# Editing a nanobody against a Staphylococcaceae minor capsid protein

The surface this nanobody covers, on a minor capsid protein from Staphylococcaceae, is a stretch of β-strands and neighboring loops. It mixes aromatic and aliphatic side chains with charged ones.

Target sequence: MIEDNLRLILIDNIDADMTWSVNHSTLKDDSVTVYNSGGDKPSSYEGVFESPQYQVIVKSSNYDKATDIANKIYHLLHKFSNERITVDYDTVQVDYKIYLITALHTPLLLGVNNDDVMEYSLNFKAEILKLSERLK

Starting nanobody: QVQLQESGGGLVQAGGSLRLSCAASGRTDDIFRMAWFRQTPGKEREFVAAIFWSDGITLYADSVKGRLTISRGNAKNTVSLQMNVLKPDDTAVYYCAALQIVGGIDTEYWGQGTQVTVSS

The two are predicted to dock like this:
């Protein structure tokens, strides 16, 4: 999944003691989760150029840590460009080019939950071209 | 803020060739990709071909692969569509489109279109 490659990009570039996951958080504190949040309407380019959106949720009961990590993710991904990735699906590998990732807003504080865990939401749009695919 | 002007349309017999051109003017610095679409009366506009500005990668609809070629033109901010082995089904109004991305905002600009008619 492309969101798993985004998670790996975050892990490789942000030095933080957090649990990094995709599509489901396994921990309620000190976690960052990348979600596929849909996108624009289906592409008229026959499914090869798409503009998917992703949400990144940052959780920490250390409020300064939550804010710091949210800002680091924002600055890393906003205007992130020209990266080739390989995604493993069940029966195929697919190569993509990420032309551009754009933050849809600055980090949004969702608040502090009943367990005193602070949450931030970050939302991004990516411009992605499918380059090739091959059977596994 | 981007103006697009198509040219090169016309009438051609089946199996023939045409070359369409599109020139972009105005605020062209942030053009992300240019493309050709086509539309027949009563149908939705359909994708034909695209070229990405930063790296020159091209895309084609399956219906036109091997017959149509998108490329940058000789003039700055110009794209061409070389159309070979034309079929009556290629008859349509062909539109040039430019996608501009500024500050994360995507804006699509369209030309007025040029008619291509392929006779049997």

Numbering runs sequentially along each chain, without an antibody numbering scheme. Nothing here is measured in a lab: structures and outcomes alike are computed.

At the start, binder R33, F37 and F47 gather around target Y45, while binder F32, F52, I57 and L59 cover a patch formed by target V48, F49, Y99 and L129. Binder D55 and D106 form salt bridges with target K97 and K125, respectively. Each step edits the current lead and is compared with it.

## Step 1: F32L and I105R

With F32L in CDR1 and I105R in CDR3, the binder is predicted to outperform the starting design. The leucine keeps the phenylalanine's contacts with target F49 and Y99 and adds target E127. Position 105 has no lasting contact before or after. Elsewhere, binder S54 gains a hydrogen bond to target N82, binder L99 meets target F49, and binder I101 meets target L100. The smaller side chain may let the loops settle closer, though neither edit is isolated. Both carry forward.

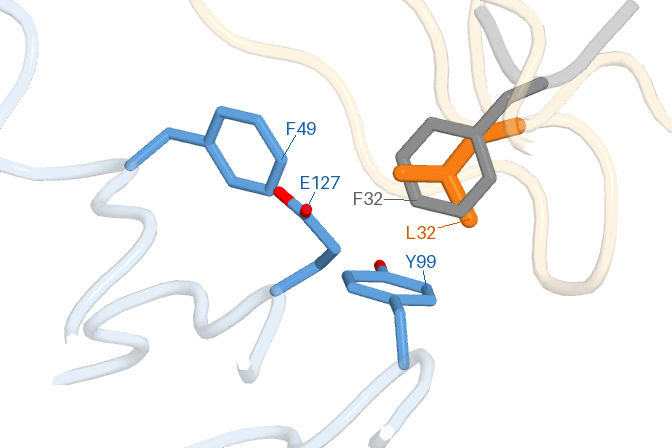
F32L beside target F49, Y99 and E127, with the old side chain gray, the new one orange and target residues blue. Dashes in these pictures mark polar contacts in a single prediction; the discussion ignores those that don't recur across predictions.

## Step 2: R33K

In this model, R33K appears to leave the binder worse at binding the target. The CDR1 arginine both lies against target Y45 and hydrogen-bonds to it. Lysine stays against that ring and reaches target F49, but loses the bond, while binder D106 comes near the like-charged target D40. Either change could explain the decline, and the lead keeps arginine.

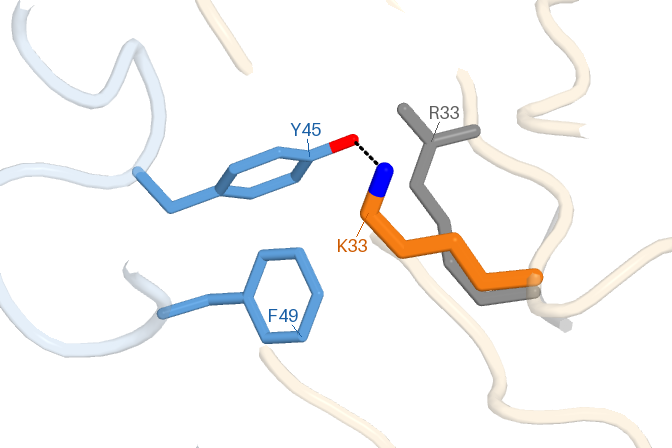
R33K with target Y45 and F49.

## Step 3: L59F

For L59F, predicted affinity worsens sharply. The CDR2 leucine rests on target V48 and L129, whereas the phenylalanine variant cannot be placed reliably on the target. A rigid ring may not fit among its present neighbors. The edit is dropped.

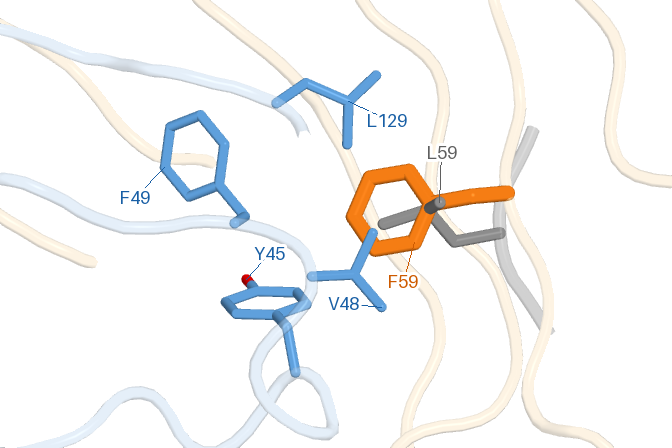
L59F with target Y45, V48, F49 and L129.

## Step 4: R33K, F52M and L59F

With R33K, F52M and L59F together, the binder may well bind more avidly, the model suggests. Binder K33 now keeps the hydrogen bond to target Y45 while also touching target F49. In CDR2, M52 retains target F49 and Y99 but releases target L129, and F59 spans target Y45, V48, F49 and L129. Binder L32 loses target Y99, and binder S54 loses its bond to target N82.

Two edits that hurt separately thus belong to a favorable combination. Plausibly, flexible methionine makes room for the ring at 59, although F52M is never tested alone. All three edits enter the lead.

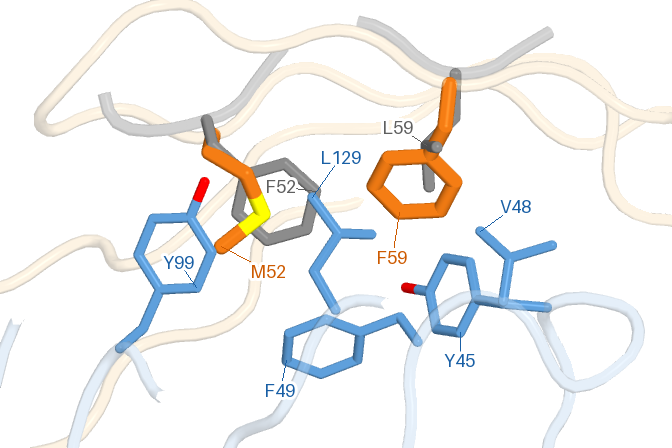
L59F and F52M with target Y45, V48, F49, Y99 and L129.

## Step 5: L32I

Compared with the current lead, the binder carrying L32I shows essentially no change in predicted affinity. Leucine contacts target F49 and E127, while isoleucine only grazes target L100. Those leucine contacts therefore seem dispensable when a similar hydrophobic residue takes its place. The lead keeps L32.

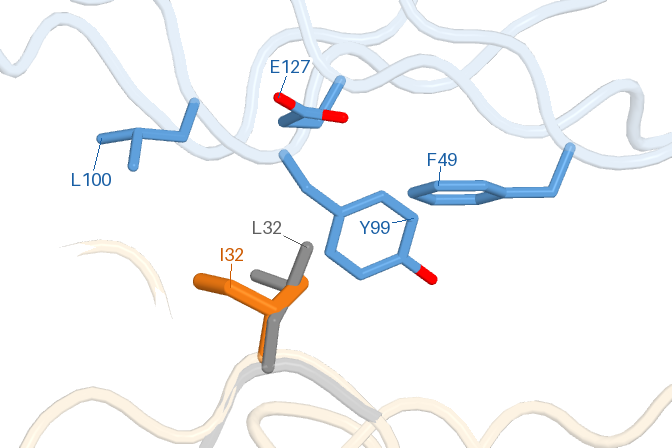
L32I with target F49, Y99, L100 and E127.

## Step 6: M52I and G104N

The pair M52I and G104N sends predicted affinity far down. In the lead, M52 lies against target F49 and Y99, and G104 in CDR3 brushes target T102. The variant has no dependable binding geometry. Isoleucine branches near the backbone and adapts less readily than methionine, while asparagine adds bulk where there was none. Either could be responsible, and neither is kept.

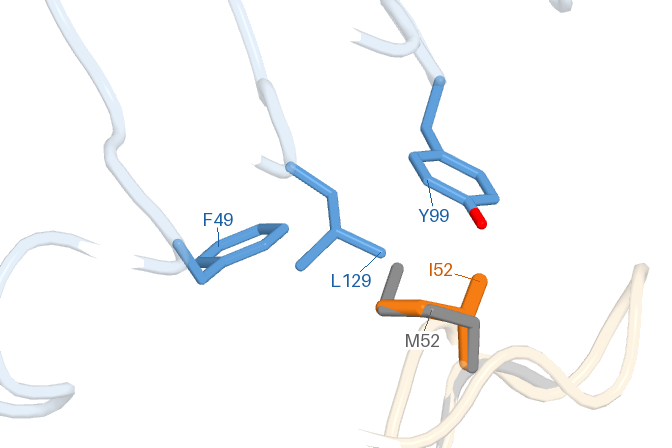
M52I, overlaid on the earlier design's pose, with target F49, Y99 and L129.

## Step 7: L32R

With L32R, the binder is expected to fall far short of the current lead. The leucine's contacts with target F49 and E127 give way to an uncertain complex. Although a salt bridge to that glutamate looks possible, a long, charged side chain may be costly beside the aromatic patch. Leucine stays.

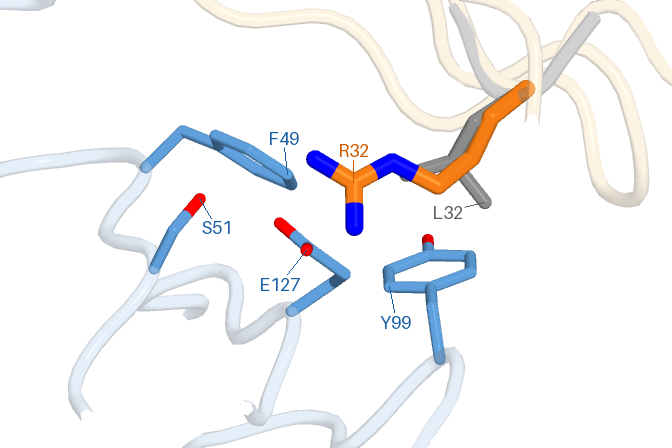
L32R, overlaid on the earlier design's pose, with target F49, S51, Y99 and E127.

## Step 8: L32I and L99F

Combining L32I with L99F appears, in the model, to leave the binder much worse at binding. Binder L32 and the CDR3 residue L99 both touch target F49 in the lead, and the variant finds no convincing position. Since L32I alone is neutral, suspicion falls on L99F or the pairing, perhaps because another ring crowds target F49. Both edits are discarded.

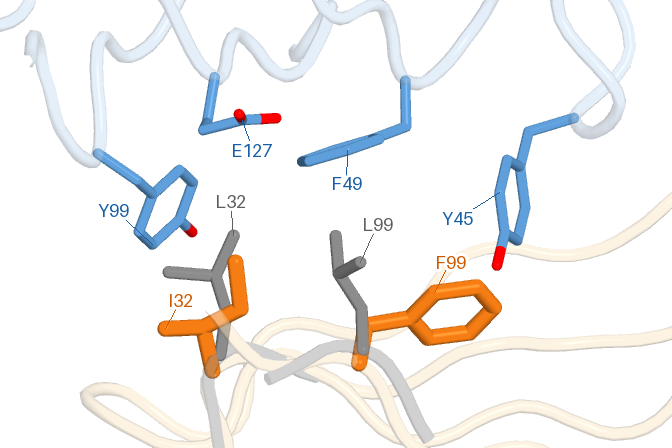
L32I and L99F, overlaid on the earlier design's pose, with target Y45, F49, Y99 and E127.

## Step 9: D55L and D106T

For D55L with D106T, computed affinity worsens greatly. Binder D55 in CDR2 pairs with target K97, and it both touches and hydrogen-bonds to target Y99. Binder D106 in CDR3 pairs with target K125, despite lying near the like-charged target E127. Neutral replacements can form neither salt bridge, which probably explains why no reliable complex emerges. The lead retains both aspartates.

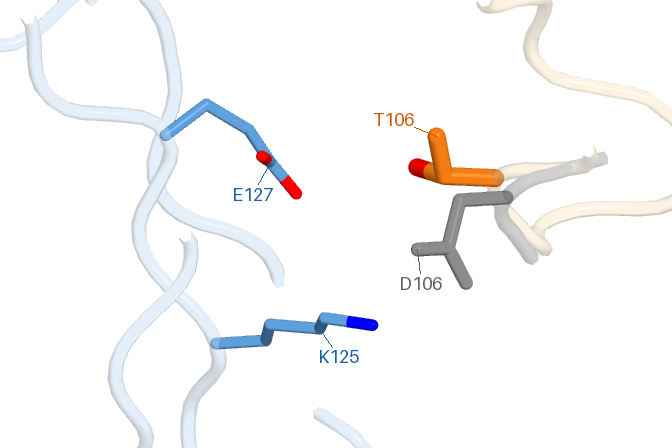
D106T, overlaid on the earlier design's pose, with target K125 and E127.

## Step 10: S54D, L99Y and D106Y

With S54D, L99Y and D106Y, the binder is predicted to bind far less avidly, and its placement is uncertain. The edits put a charge where CDR2's serine skims target N82 and Y99, enlarge the leucine beside target F49, and remove the partner of target K125. The last two echo steps 8 and 9, but the blame cannot be divided. None carries forward.

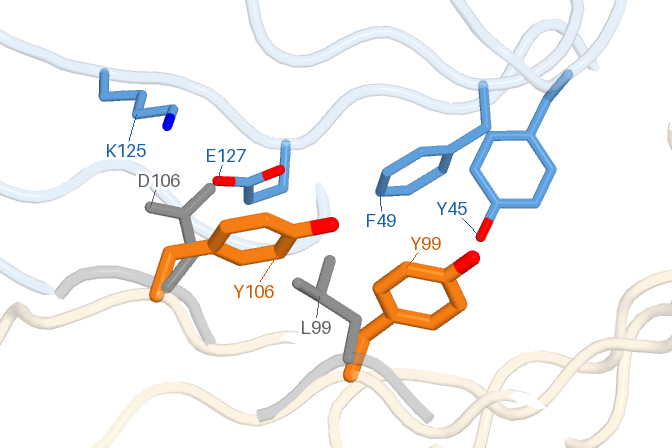
D106Y and L99Y, overlaid on the earlier design's pose, with target Y45, F49, K125 and E127.

## Step 11: K33R and M52Y

Against the current lead, the binder carrying K33R and M52Y shows a loss of predicted affinity. The arginine keeps target F49 but abandons target Y45 and forms a salt bridge with target E127. The tyrosine keeps target Y99 and trades target F49 for L129.

The whole binder shifts. Its F47 moves from target Y45 to F49, its A50 also meets target F49, and its S54 regains the bond to target N82. Meanwhile, binder L32 loses target F49 and binder F37 loses target S44. The new contacts apparently fail to repay the loosened hold around target Y45, and the lead is unchanged.

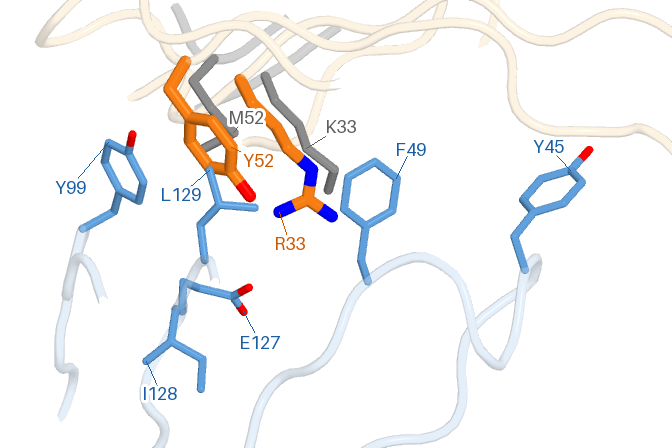
M52Y and K33R with target Y45, F49, Y99, E127, I128 and L129.

## Step 12: K33V and D55F

K33V with D55F takes predicted affinity steeply down, leaving no trustworthy pose. Valine cannot reproduce the lysine's hydrogen bond to target Y45. Phenylalanine cannot replace the aspartate's salt bridge to target K97 or its hydrogen bond to target Y99. Either loss might suffice, and both edits are set aside.

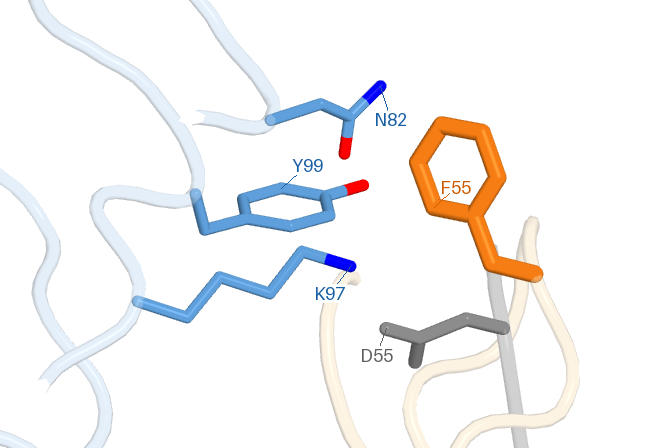
D55F with target N82, K97 and Y99.

## Step 13: M52Y and I57E

With M52Y and I57E, the binder is predicted to underperform the current lead by a wide margin, with no settled placement. Tyrosine replaces the methionine against target F49 and Y99, and glutamate replaces the CDR2 isoleucine against target L129 and L131. Because Y52 still allows a pose in step 11, a charge against those leucines is the likelier problem, though position 33 also differs there. Neither edit is kept.

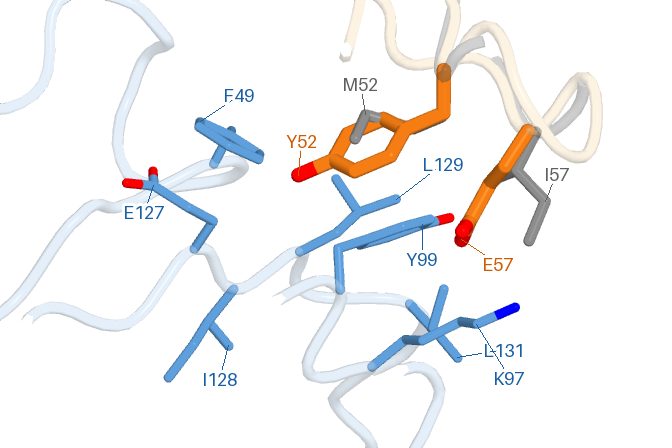
M52Y and I57E, overlaid on the earlier design's pose, with target F49, K97, Y99, E127, I128, L129 and L131.

## Step 14: M52W

In this model, M52W appears to make binding much worse. Methionine fits against target F49 and Y99, but with tryptophan the complex cannot be modelled reliably. The large indole probably needs more room than is available with binder F59 in place. Methionine stays.

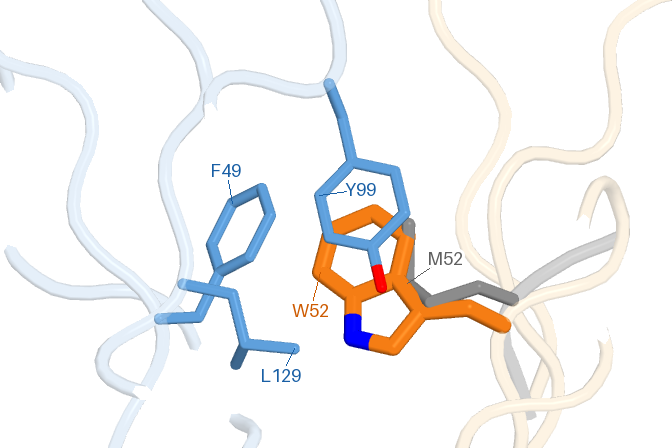
M52W with target F49, Y99 and L129.

## Step 15: S54R and D106Y

For S54R with D106Y, expected affinity drops heavily, and no clear pose remains. A long, positive side chain replaces the serine that lightly touches target N82 and Y99, and target K125 again loses its acidic partner. The repetition points toward position 106 without clearing S54R. Both edits are dropped.

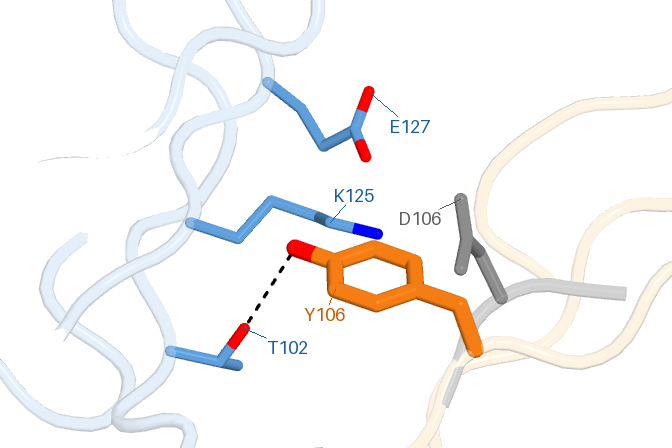
D106Y with target T102, K125 and E127.

## Step 16: G104S

With G104S, the binder may well bind more avidly, according to the prediction. Glycine makes only glancing contact with target T102, whereas serine hydrogen-bonds to the backbone of target A103. As this is the only edit, the gain belongs to it, most likely because a small hydroxyl reaches the strand without crowding it. S104 joins the lead.

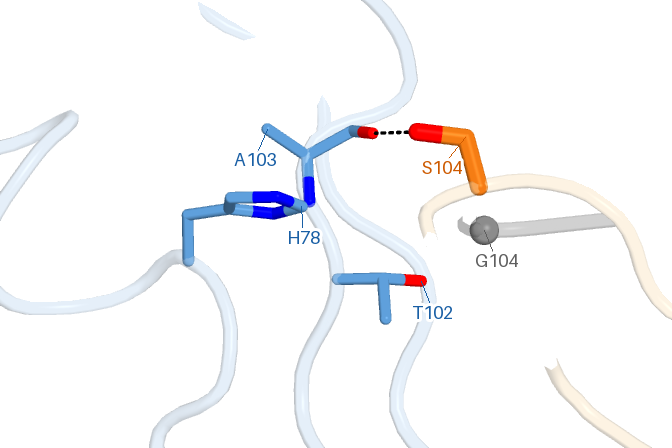
G104S with target H78, T102 and A103.

## Step 17: S54I, I101L and D106E

Relative to the current lead, the binder carrying S54I, I101L and D106E shows a large loss of predicted affinity and no credible pose. The edits add bulk near target N82 and Y99, reshape the CDR3 side chain against target L100 and E127, and lengthen the acid paired with target K125. Keeping the negative charge is not enough in this combination, though any of the edits could be at fault. None is retained.

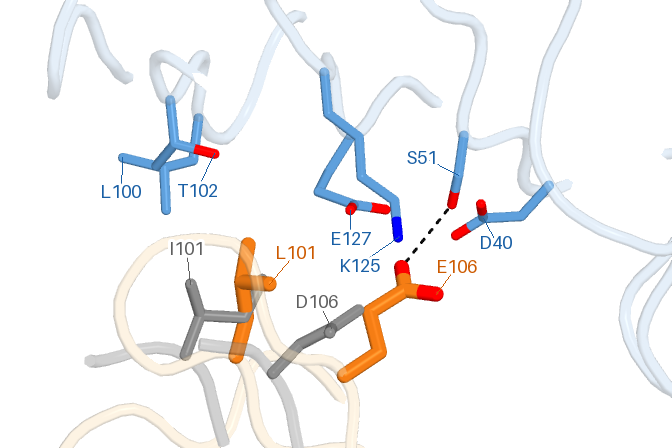
D106E and I101L, overlaid on the earlier design's pose, with target D40, S51, L100, T102, K125 and E127.

## Step 18: I57V, F59V and S104G

I57V, F59V and S104G together push predicted affinity far down. Binder V57 only brushes target Y99 and L129, giving up the isoleucine's hold on target L129 and L131. Binder V59 keeps target V48, F49 and L129 but no longer reaches target Y45. Glycine forfeits the bond to target A103, and binder K33 loses its bond to target Y45, although binder A50 now touches that ring. Thinner packing and lost hydrogen bonds plausibly add up, and the lead stands.

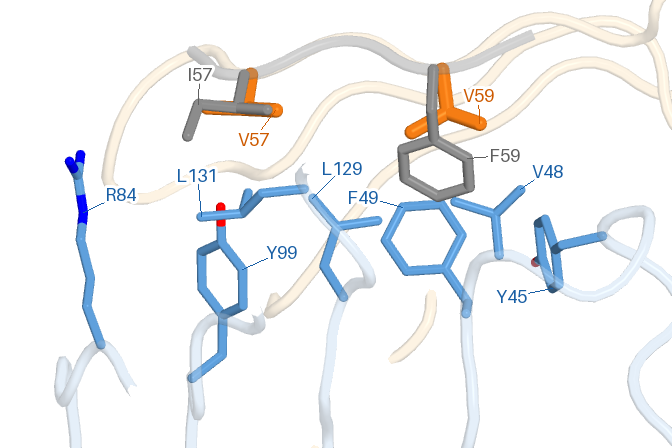
F59V and I57V with target Y45, V48, F49, R84, Y99, L129 and L131.

## The final design

The best design is the lead from step 16, carrying F32L, R33K, F52M, L59F, G104S and I105R. Its interface is modelled with confidence, and it is predicted to bind far better than the start.

Final sequence: QVQLQESGGGLVQAGGSLRLSCAASGRTDDILKMAWFRQTPGKEREFVAAIMWSDGITFYADSVKGRLTISRGNAKNTVSLQMNVLKPDDTAVYYCAALQIVGSRDTEYWGQGTQVTVSS

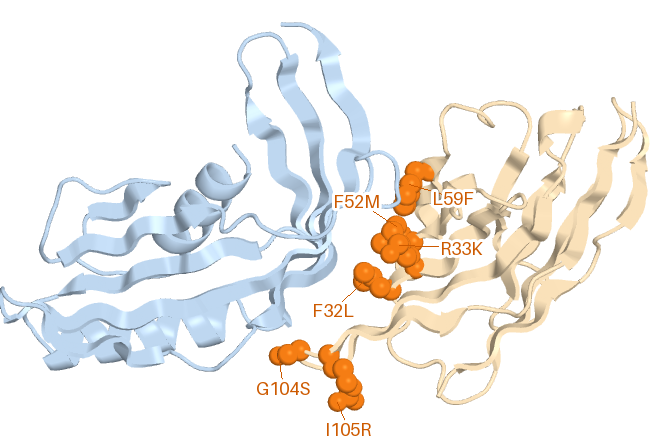
The final complex, with the target pale blue, the binder pale orange and side chains that differ from the start as orange spheres.

## What this target wants from a binder

The predictions favor close, uncrowded packing over target Y45, V48, F49, Y99 and L129. Binder K33, M52 and F59 work as a set, supplying a hydrogen bond to target Y45, a flexible hydrophobic chain and a broad ring. Framework F37 and F47 also flank target Y45. Position 32 accepts leucine or isoleucine, and the favored designs keep binder L99, I101, and I57 against target L129 and L131.

Around this core, the predictions favor a small hydroxyl at binder 104 for the backbone of target A103. They also favor keeping binder S54, along with D55 and D106 opposite target K97 and K125, although those positions change only alongside other edits.

The models argue against arginine at binder 32, tryptophan at 52, and adopting K33 or F59 alone. With less certainty, they disfavor rings at 99, a charge at 57, and smaller side chains at 57 and 59.